# Nanobody mutations against a TNase-like domain

A phenylalanine on a loop of the target, a TNase-like domain-containing protein, lies against the framework and CDR2 of a nanobody (VHH). Nearby target helices meet CDR1 and CDR3. All structures here are predictions, and the outcomes are computed from them rather than measured.

Target sequence: MYKYRVDVIKVIDGDTVDVDIDLGFGVWLKKERVRLYGIDTPESRTRDLEEKKFGLLAKDFLQEALMGDKYDEVLLQTHKDEKGKFGRILGEFIVVDNAGHPTFEVELNLNDMMIERKLAVAYYGQSKDDIEEGHLKNREYLYENGTVEFEIAES

Starting nanobody: EVQLVESGGGVVQPGGSLRLSCAASGFTGVLDAMYWYRQAAGIERELIASITSLGNTEYVDSVKGRFTISRDNSENTMYLQMNSLRAEDTGLYYCAALEILIYGSSRYWGQGTLVTVSS

Backbone model:
């Protein structure tokens, strides 16, 4: 696994981001599409309006964290089994807050934070039914804590 | 809205110990990171330690090995255990926190608690 500085170009979905990757020595991989490793998020581009609502929450969180200008840099930690012939890079996004100190770095792993906030389900190869159960539990939590209005949660 | 209240400051002799607390309230989700800063007279406020909601810690070199940051998410409280205190540790100690929200993020500050290390 390697860590790279990236410039975030566009957040496509709650688990998909376009970036430029700094390989060092002035060499960049341009316009690479990255899938967030180890998580599953609701789809933000679907006709299922209930799922879309939660997909947009996940997307909006990721966009604010990566592109909101609150952090000193964004790092991408890549995973080696990520490419099929048409595959995306698999990785974890890390935002860095130096808080004005030249050598001090606070690293916040956004993949983990999305799971912690119930915006994503951890994915380690479990069944579709287990994934769906995880999303339903996340929705219940988000309704219960007031993040989402009950009107939308008609069962 | 979010409030951070520090406590535990006081006067100690060199080599002594103090434990600072920072109680947090008024946040809606998770405080993603919490920080201790200190400010000595005539110097800019400096970051000295951090802890994330997942328990990852970082320290500046001048306190590494002497100070320990911890947090209790169930009580929404962060601590700084300060051992082997030196005169140069004297200053006003501030708690800070970072909350990443779905539609923004905010950084919050406490009012500070005074630590004096003197003979």
């Amino acid at each position: 696994m390697y860590k790279y500085r990236v410039d975030v170009i566009k957040v496509i979905d709650g688990d998909t981001v376009d970036v430029d990757i700094d390989l060092g020595f002035g060499v960049w991989l341009k316009k690479e599409r990255v899938r967030l490793y180890g998580i599953d998020t609701p789809e933000s581009r679907t006709r299922d309006l209930e799922e879309k609502k939660f997909g947009l929450l996940a997307k909006d969180f990721l966009q604010e964290a990566l592109m909101g200008d609150k952090y000193d840099e964004v790092l991408l930690q890549t995973h080696k089994d990520e490419k099929g012939k048409f595959g995306r890079i698999l990785g974890e996004f890390i935002v860095v807050d130096n808080a004005g100190h030249p050598t001090f770095e606070v690293e916040l792993n956004l993949n983990d934070m999305m799971i912690e906030r119930k915006l994503a389900v951890a994915y380690y190869g479990q069944s579709k039914d287990d994934i769906e159960e995880g999303h339903l539990k996340n929705r219940e939590y988000l309704y219960e804590n007031g993040t989402v209005e009950f009107e939308i949660a008609e069962s | 809205e979010v409030q951070l209240v520090e406590s535990g400051g006081g006067v100690v002799q060199p080599g002594g110990s103090l434990r600072l607390s920072c109680a947090a309230s008024g946040f809606t989700g998770v405080l993603d990171a919490m920080y201790w800063y200190r400010q000595a007279a005539g110097i800019e406020r400096e970051l000295i330690a951090s802890i994330t909601s997942l328990g990852n810690t970082e320290y500046v070199d001048s306190v590494k090995g002497r100070f320990t940051i911890s947090r209790d998410n169930s009580e929404n409280t962060m601590y700084l255990q300060m051992n082997s205190l030196r005169a140069e540790d004297t200053g006003l100690y501030y708690c800070a926190a970072l909350e990443i929200l779905i539609y923004g993020s905010s950084r919050y500050w406490g009012q500070g608690t005074l630590v004096t290390v003197s003979s």

Numbering is sequential along each chain. Each step mutates the parent sequence, the best nanobody so far.

## E58Q

The binder's Glu58, in CDR2, rests against target Phe104. Is E58Q predicted to raise, lower or preserve binding?

It preserves predicted binding, and the parent sequence stands. Gln58 keeps the Phe104 contact and hydrogen-bonds to the target's Glu105 backbone, suggesting that the charge is dispensable.

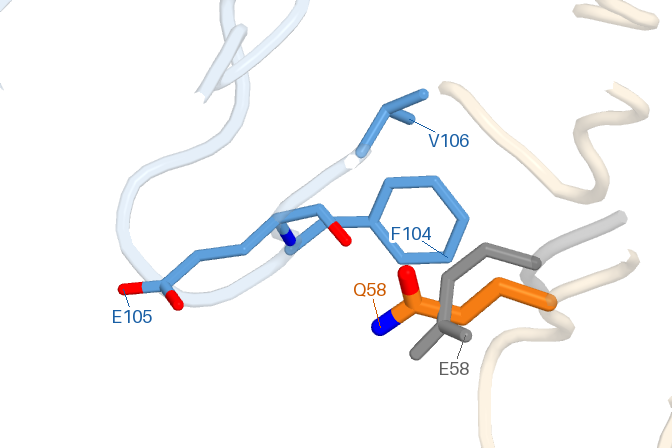
E58Q, with the old side chain gray, the new one orange, and target Phe104, Glu105 and Val106 blue. Only one of the repeated predictions is pictured each time, with dashes for its possible hydrogen bonds; some don't hold up in repeat predictions, and the text doesn't count them.

## G29F

Gly29 in CDR1 has no consistent target contact. What happens to binding if we go with G29F?

It is predicted to improve, so G29F joins the parent sequence. The ring settles against target Arg117, Tyr141 and Leu142, probably burying surface that glycine leaves uncovered.

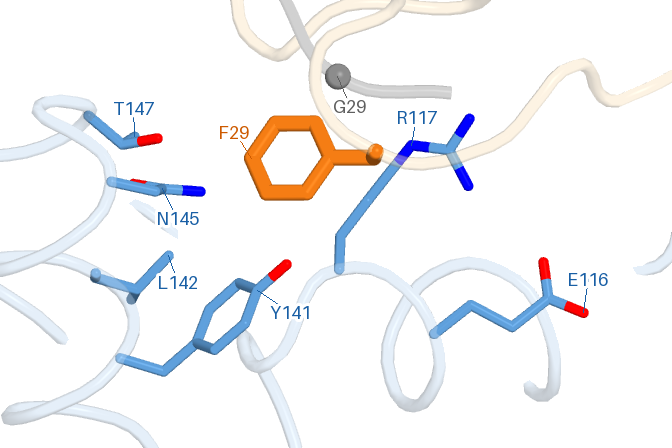
G29F near target Arg117, Tyr141 and Leu142.

## V30I/D32E

In CDR1, Val30 touches target Glu116, while Asp32 sits near that same acid and forms a salt bridge with target Arg117. Does V30I/D32E weaken the interaction?

Yes, greatly, in the prediction, and both mutations are dropped. The nanobody cannot be placed reliably. Larger side chains may crowd the helix, but neither mutation can be blamed alone.

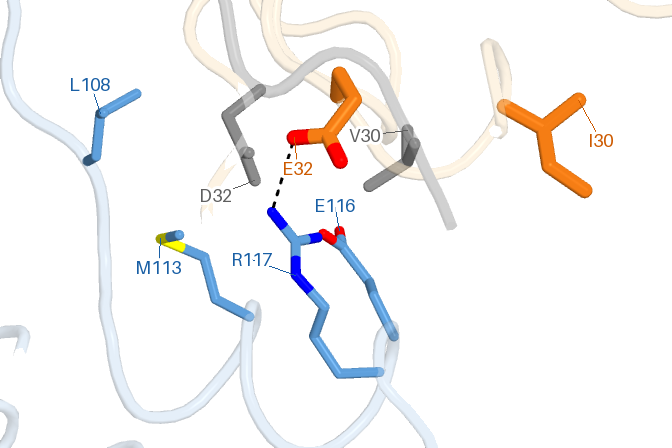
V30I/D32E with target Met113, Glu116 and Arg117.

## D32I

The binder's Asp32 pairs with target Arg117. Should D32I raise, lower or preserve binding?

It lowers predicted binding and is set aside. Ile32 touches target Met113 but cannot form the salt bridge, and its bulkier, branched shape may fit poorly.

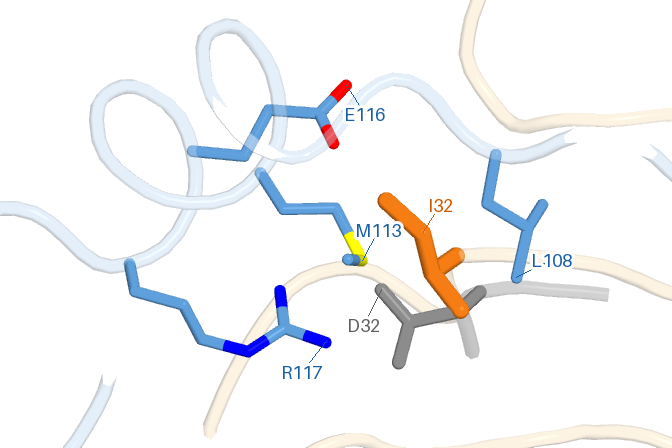
D32I beside target Met113, Glu116 and Arg117.

## I100M

Ile100 in CDR3 nestles among target Phe61, Tyr71 and Met113, with its backbone hydrogen-bonded to Arg117. What does I100M do to binding?

Modelled binding improves, and I100M is carried forward. Methionine keeps those contacts and also reaches target Ala65 and Leu110. Its longer, flexible chain probably suits this hydrophobic pocket better.

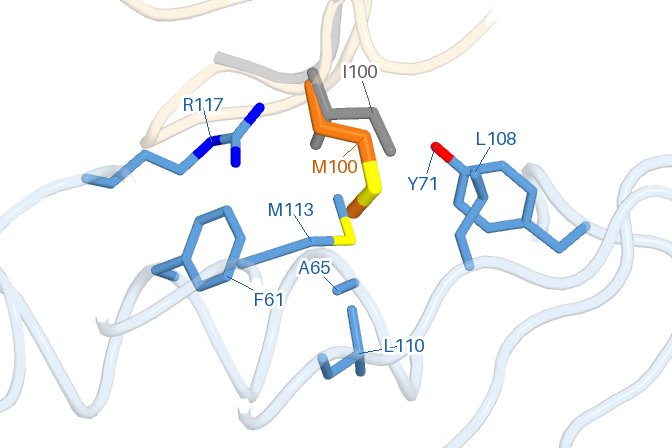
I100M among target Phe61, Ala65, Tyr71, Leu110 and Met113.

## T52H/E58F

In CDR2, Thr52 grazes target Val106 and Glu107, while Glu58 meets target Phe104 and hydrogen-bonds to the Glu105 backbone. Does T52H/E58F weaken the interaction?

Yes, the computed interaction is much weaker, and neither mutation is kept. His52 reaches target Leu108, and Phe58 retains the Phe104 contact without the hydrogen bond. Added bulk or the missing bond could be responsible.

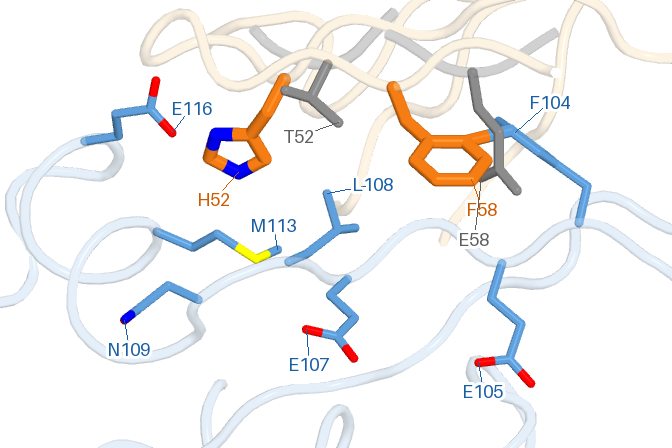
T52H/E58F alongside target Phe104, Glu105, Glu107 and Leu108.

## S50E

Ser50 in CDR2 lies against target Phe104. Does S50E raise, lower or preserve binding?

It lowers predicted binding, so serine stays. Glu50 adds contact with target Val106 but approaches the negative charge of target Asp97. Crowding and repulsion plausibly outweigh the extra packing.

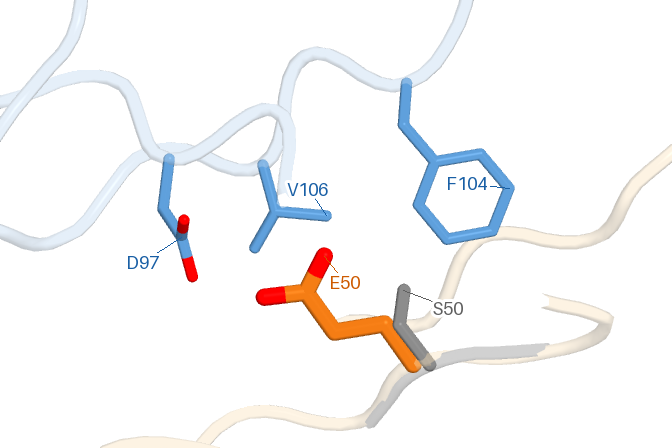
S50E near target Asp97, Phe104 and Val106.

## G104S

The binder's Gly104, in CDR3, only brushes target Glu64 and Lys70. What happens to binding with G104S?

Nothing much, by the prediction, and glycine stays. Serine merely skims Glu64, so it seems tolerated without adding anything.

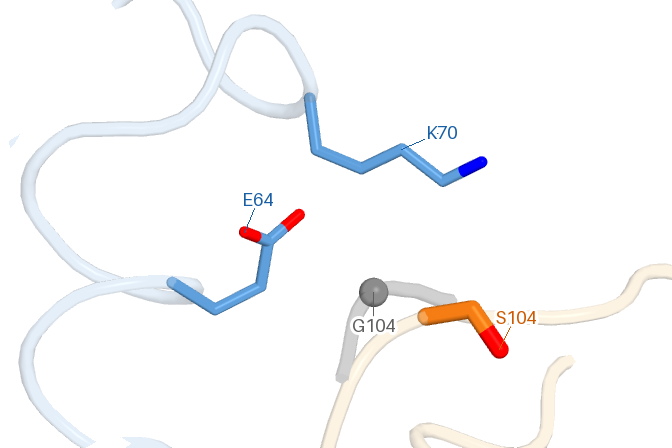
G104S with target Glu64 and Lys70.

## L101I

Leu101 in CDR3 makes marginal contact with target Phe61. Does L101I weaken the interaction?

Yes, it weakens the modelled interaction and is dropped. Isoleucine touches Phe61 just as lightly, while binder Phe29 loses contact with target Thr147. These contacts do not clearly explain the decline.

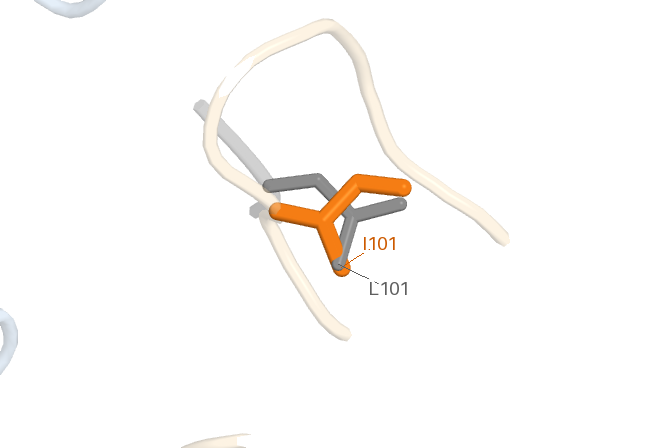
L101I, with no target residue near enough to draw.

## V30P

Val30 in CDR1 now sits at the edge of target Glu116 and Arg117. Would V30P raise, lower or preserve binding?

It lowers computed binding, and valine remains. Pro30 rests on Glu116 and makes a backbone hydrogen bond to Arg117, so the contacts leave the loss unexplained. Proline may constrain the loop unfavorably here.

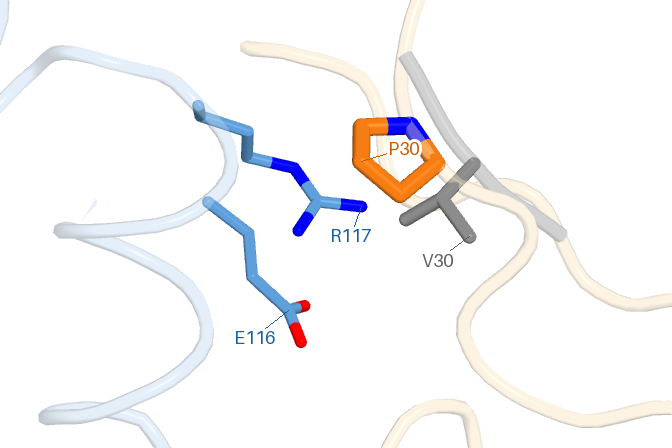
V30P beside target Glu116 and Arg117.

## S105P

Ser105 in CDR3 lightly touches target Lys70 and Tyr71. What happens if we go with S105P?

Predicted binding is roughly unchanged, and the parent sequence stands. Proline leans on Lys70, but binder Asp32 and Met100 lose contact with target Met113 and Leu110, respectively, perhaps cancelling the gain.

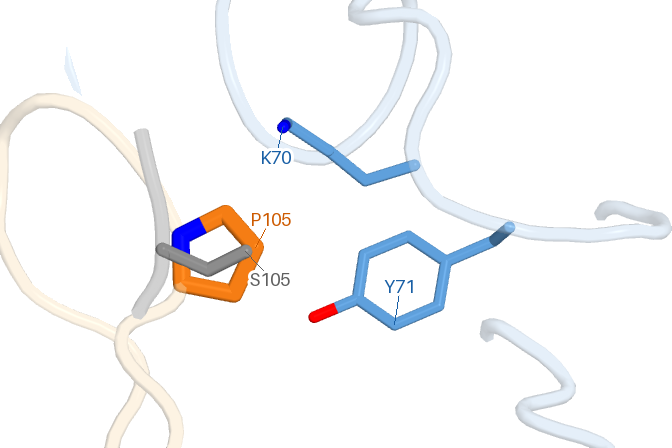
S105P next to target Lys70 and Tyr71.

## D32M

The binder's Asp32 now touches target Met113 as well as pairing with Arg117. Does D32M weaken the interaction?

Yes, the predicted loss is large, and D32M is discarded. Met32 finds no steady partner, while neighboring Leu31 meets target Glu116 and Arg117, and binder Phe29 loses its Arg117 contact. A long side chain may force CDR1 to rearrange.

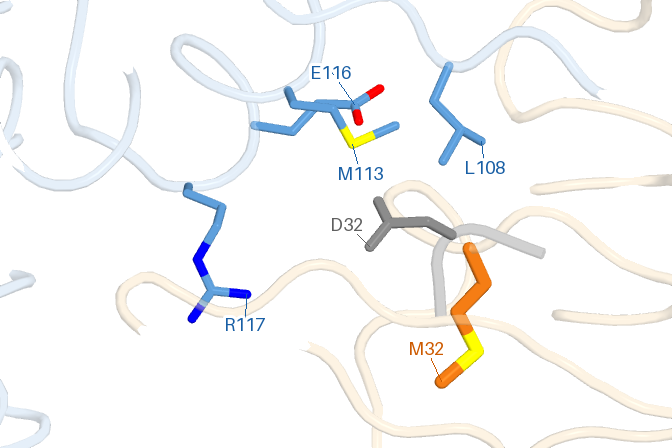
D32M with target Leu108, Met113, Glu116 and Arg117.

## D32W

Tryptophan replaces the same binder aspartate, next to target Met113, Glu116 and Arg117. Does D32W raise, lower or preserve binding?

It lowers predicted binding sharply and is not kept. No dependable bound arrangement emerges, so there are no contacts to interpret. The indole is probably too large for this spot.

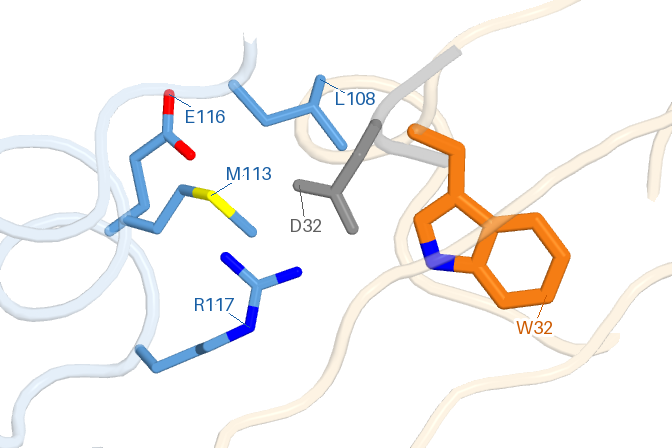
D32W laid onto the parent sequence's pose, with target Leu108, Met113, Glu116 and Arg117.

## T28H/D32P

In CDR1, Thr28 skims target Asn145 and Thr147. Asp32 touches target Met113 and pairs with Arg117, close to the like-charged Glu116. What happens to binding with T28H/D32P?

It is predicted to improve, and both mutations enter the parent sequence. His28 lies against Asn145 and hydrogen-bonds to that residue's backbone, while its own backbone bonds to target Tyr141. Pro32 fits against Met113 and Arg117.

Compact, uncharged proline may relieve repulsion from Glu116 without crowding the helix, and histidine may secure the loop's edge. The pair does without the salt bridge, but neither mutation can be credited alone.

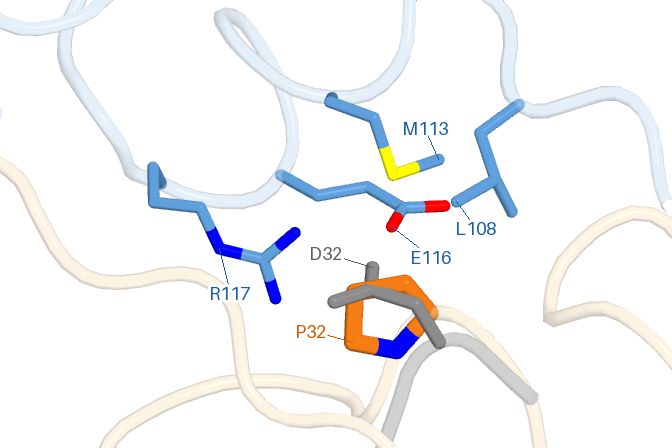
D32P beside target Leu108, Met113, Glu116 and Arg117.

## T52Y

Thr52 in CDR2 lies loosely along the target strand from Val106 to Leu108. Does T52Y weaken the interaction?

Yes, severely, according to the prediction, so threonine stays. Tyrosine gains no firm contact, and binder Tyr35 and Glu58 lose their respective hydrogen bonds to target Asp97 and Glu105. The ring likely disturbs the surrounding fit.

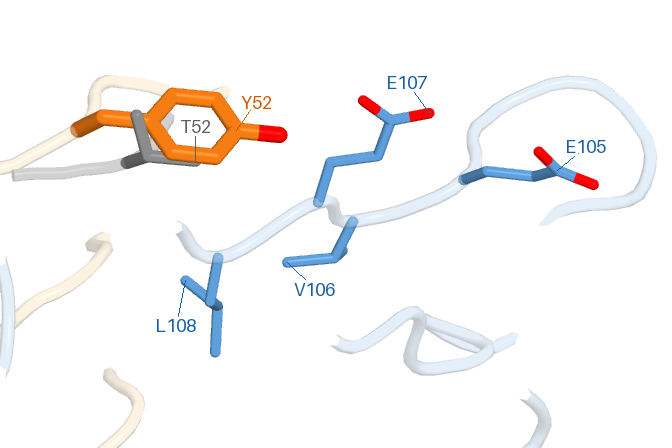
T52Y along target Glu105, Val106, Glu107 and Leu108.

## S50R

The binder's Ser50 still rests on target Phe104. Will S50R raise, lower or preserve binding?

It greatly lowers modelled binding and is dropped. Arg50 touches target Phe104 and Val106 and hydrogen-bonds to the Glu105 backbone, while binder Glu58 loses its bond there. Since long side chains of either charge fare poorly, size is the likely shared problem.

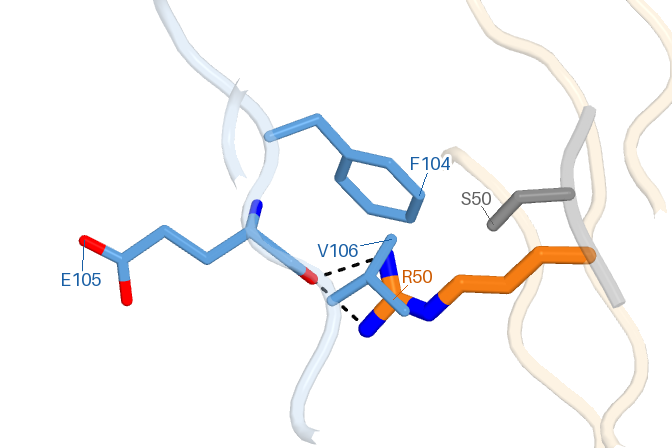
S50R near target Phe104, Glu105 and Val106.

## E58Q

In the current parent sequence, Glu58 touches target Phe104 and hydrogen-bonds to the Glu105 backbone. What happens to binding with E58Q now?

Predicted binding stays about the same, and glutamate is retained. Glutamine makes both contacts, again suggesting that a neutral polar group serves as well as the acid.

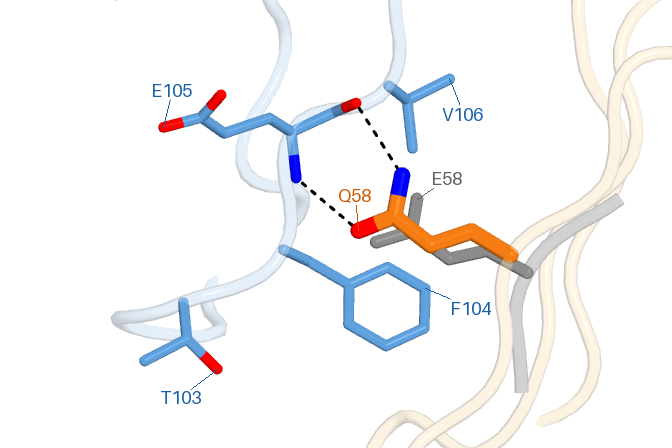
E58Q with target Thr103, Phe104, Glu105 and Val106.

## T28H/G29F/D32P/I100M

The best design carries these four mutations and is predicted to bind far better than the starting nanobody.

Final sequence: EVQLVESGGGVVQPGGSLRLSCAASGFHFVLPAMYWYRQAAGIERELIASITSLGNTEYVDSVKGRFTISRDNSENTMYLQMNSLRAEDTGLYYCAALEMLIYGSSRYWGQGTLVTVSS

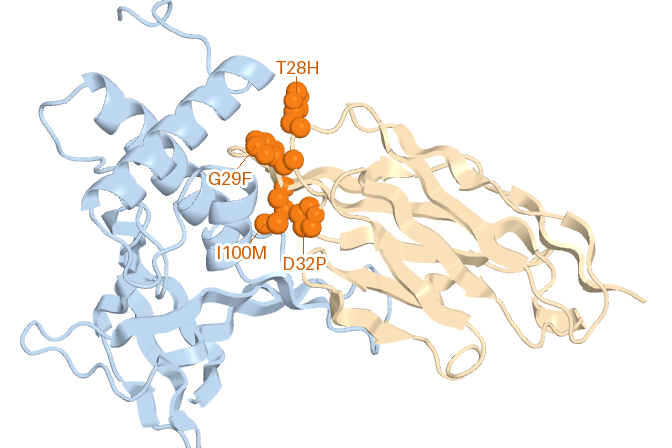
The whole complex, with the target pale blue, the binder pale orange and the T28H/G29F/D32P/I100M side chains as orange spheres.

Against the target's helices, the predictions favor an aromatic ring at binder position 29, covering target Arg117, Tyr141 and Leu142, and a flexible hydrophobic chain at 100, among target Phe61, Tyr71 and Met113. Binder position 32 appears to need a compact residue, with proline doing best in combination with His28.

Around target Phe104 and the adjoining strand, they favor small binder residues at 50 and 52, and glutamate or glutamine at 58. Binder Leu47 and Val60 complete the packing on Phe104, while binder Tyr35 and Arg107 hold target Asp97 through a hydrogen bond and a salt bridge.

The predictions argue against bulky side chains at binder position 32, long charged ones at 50, large rings at 52, proline at 30 and isoleucine at 101. They favor added bulk only where the target seems to have room for it.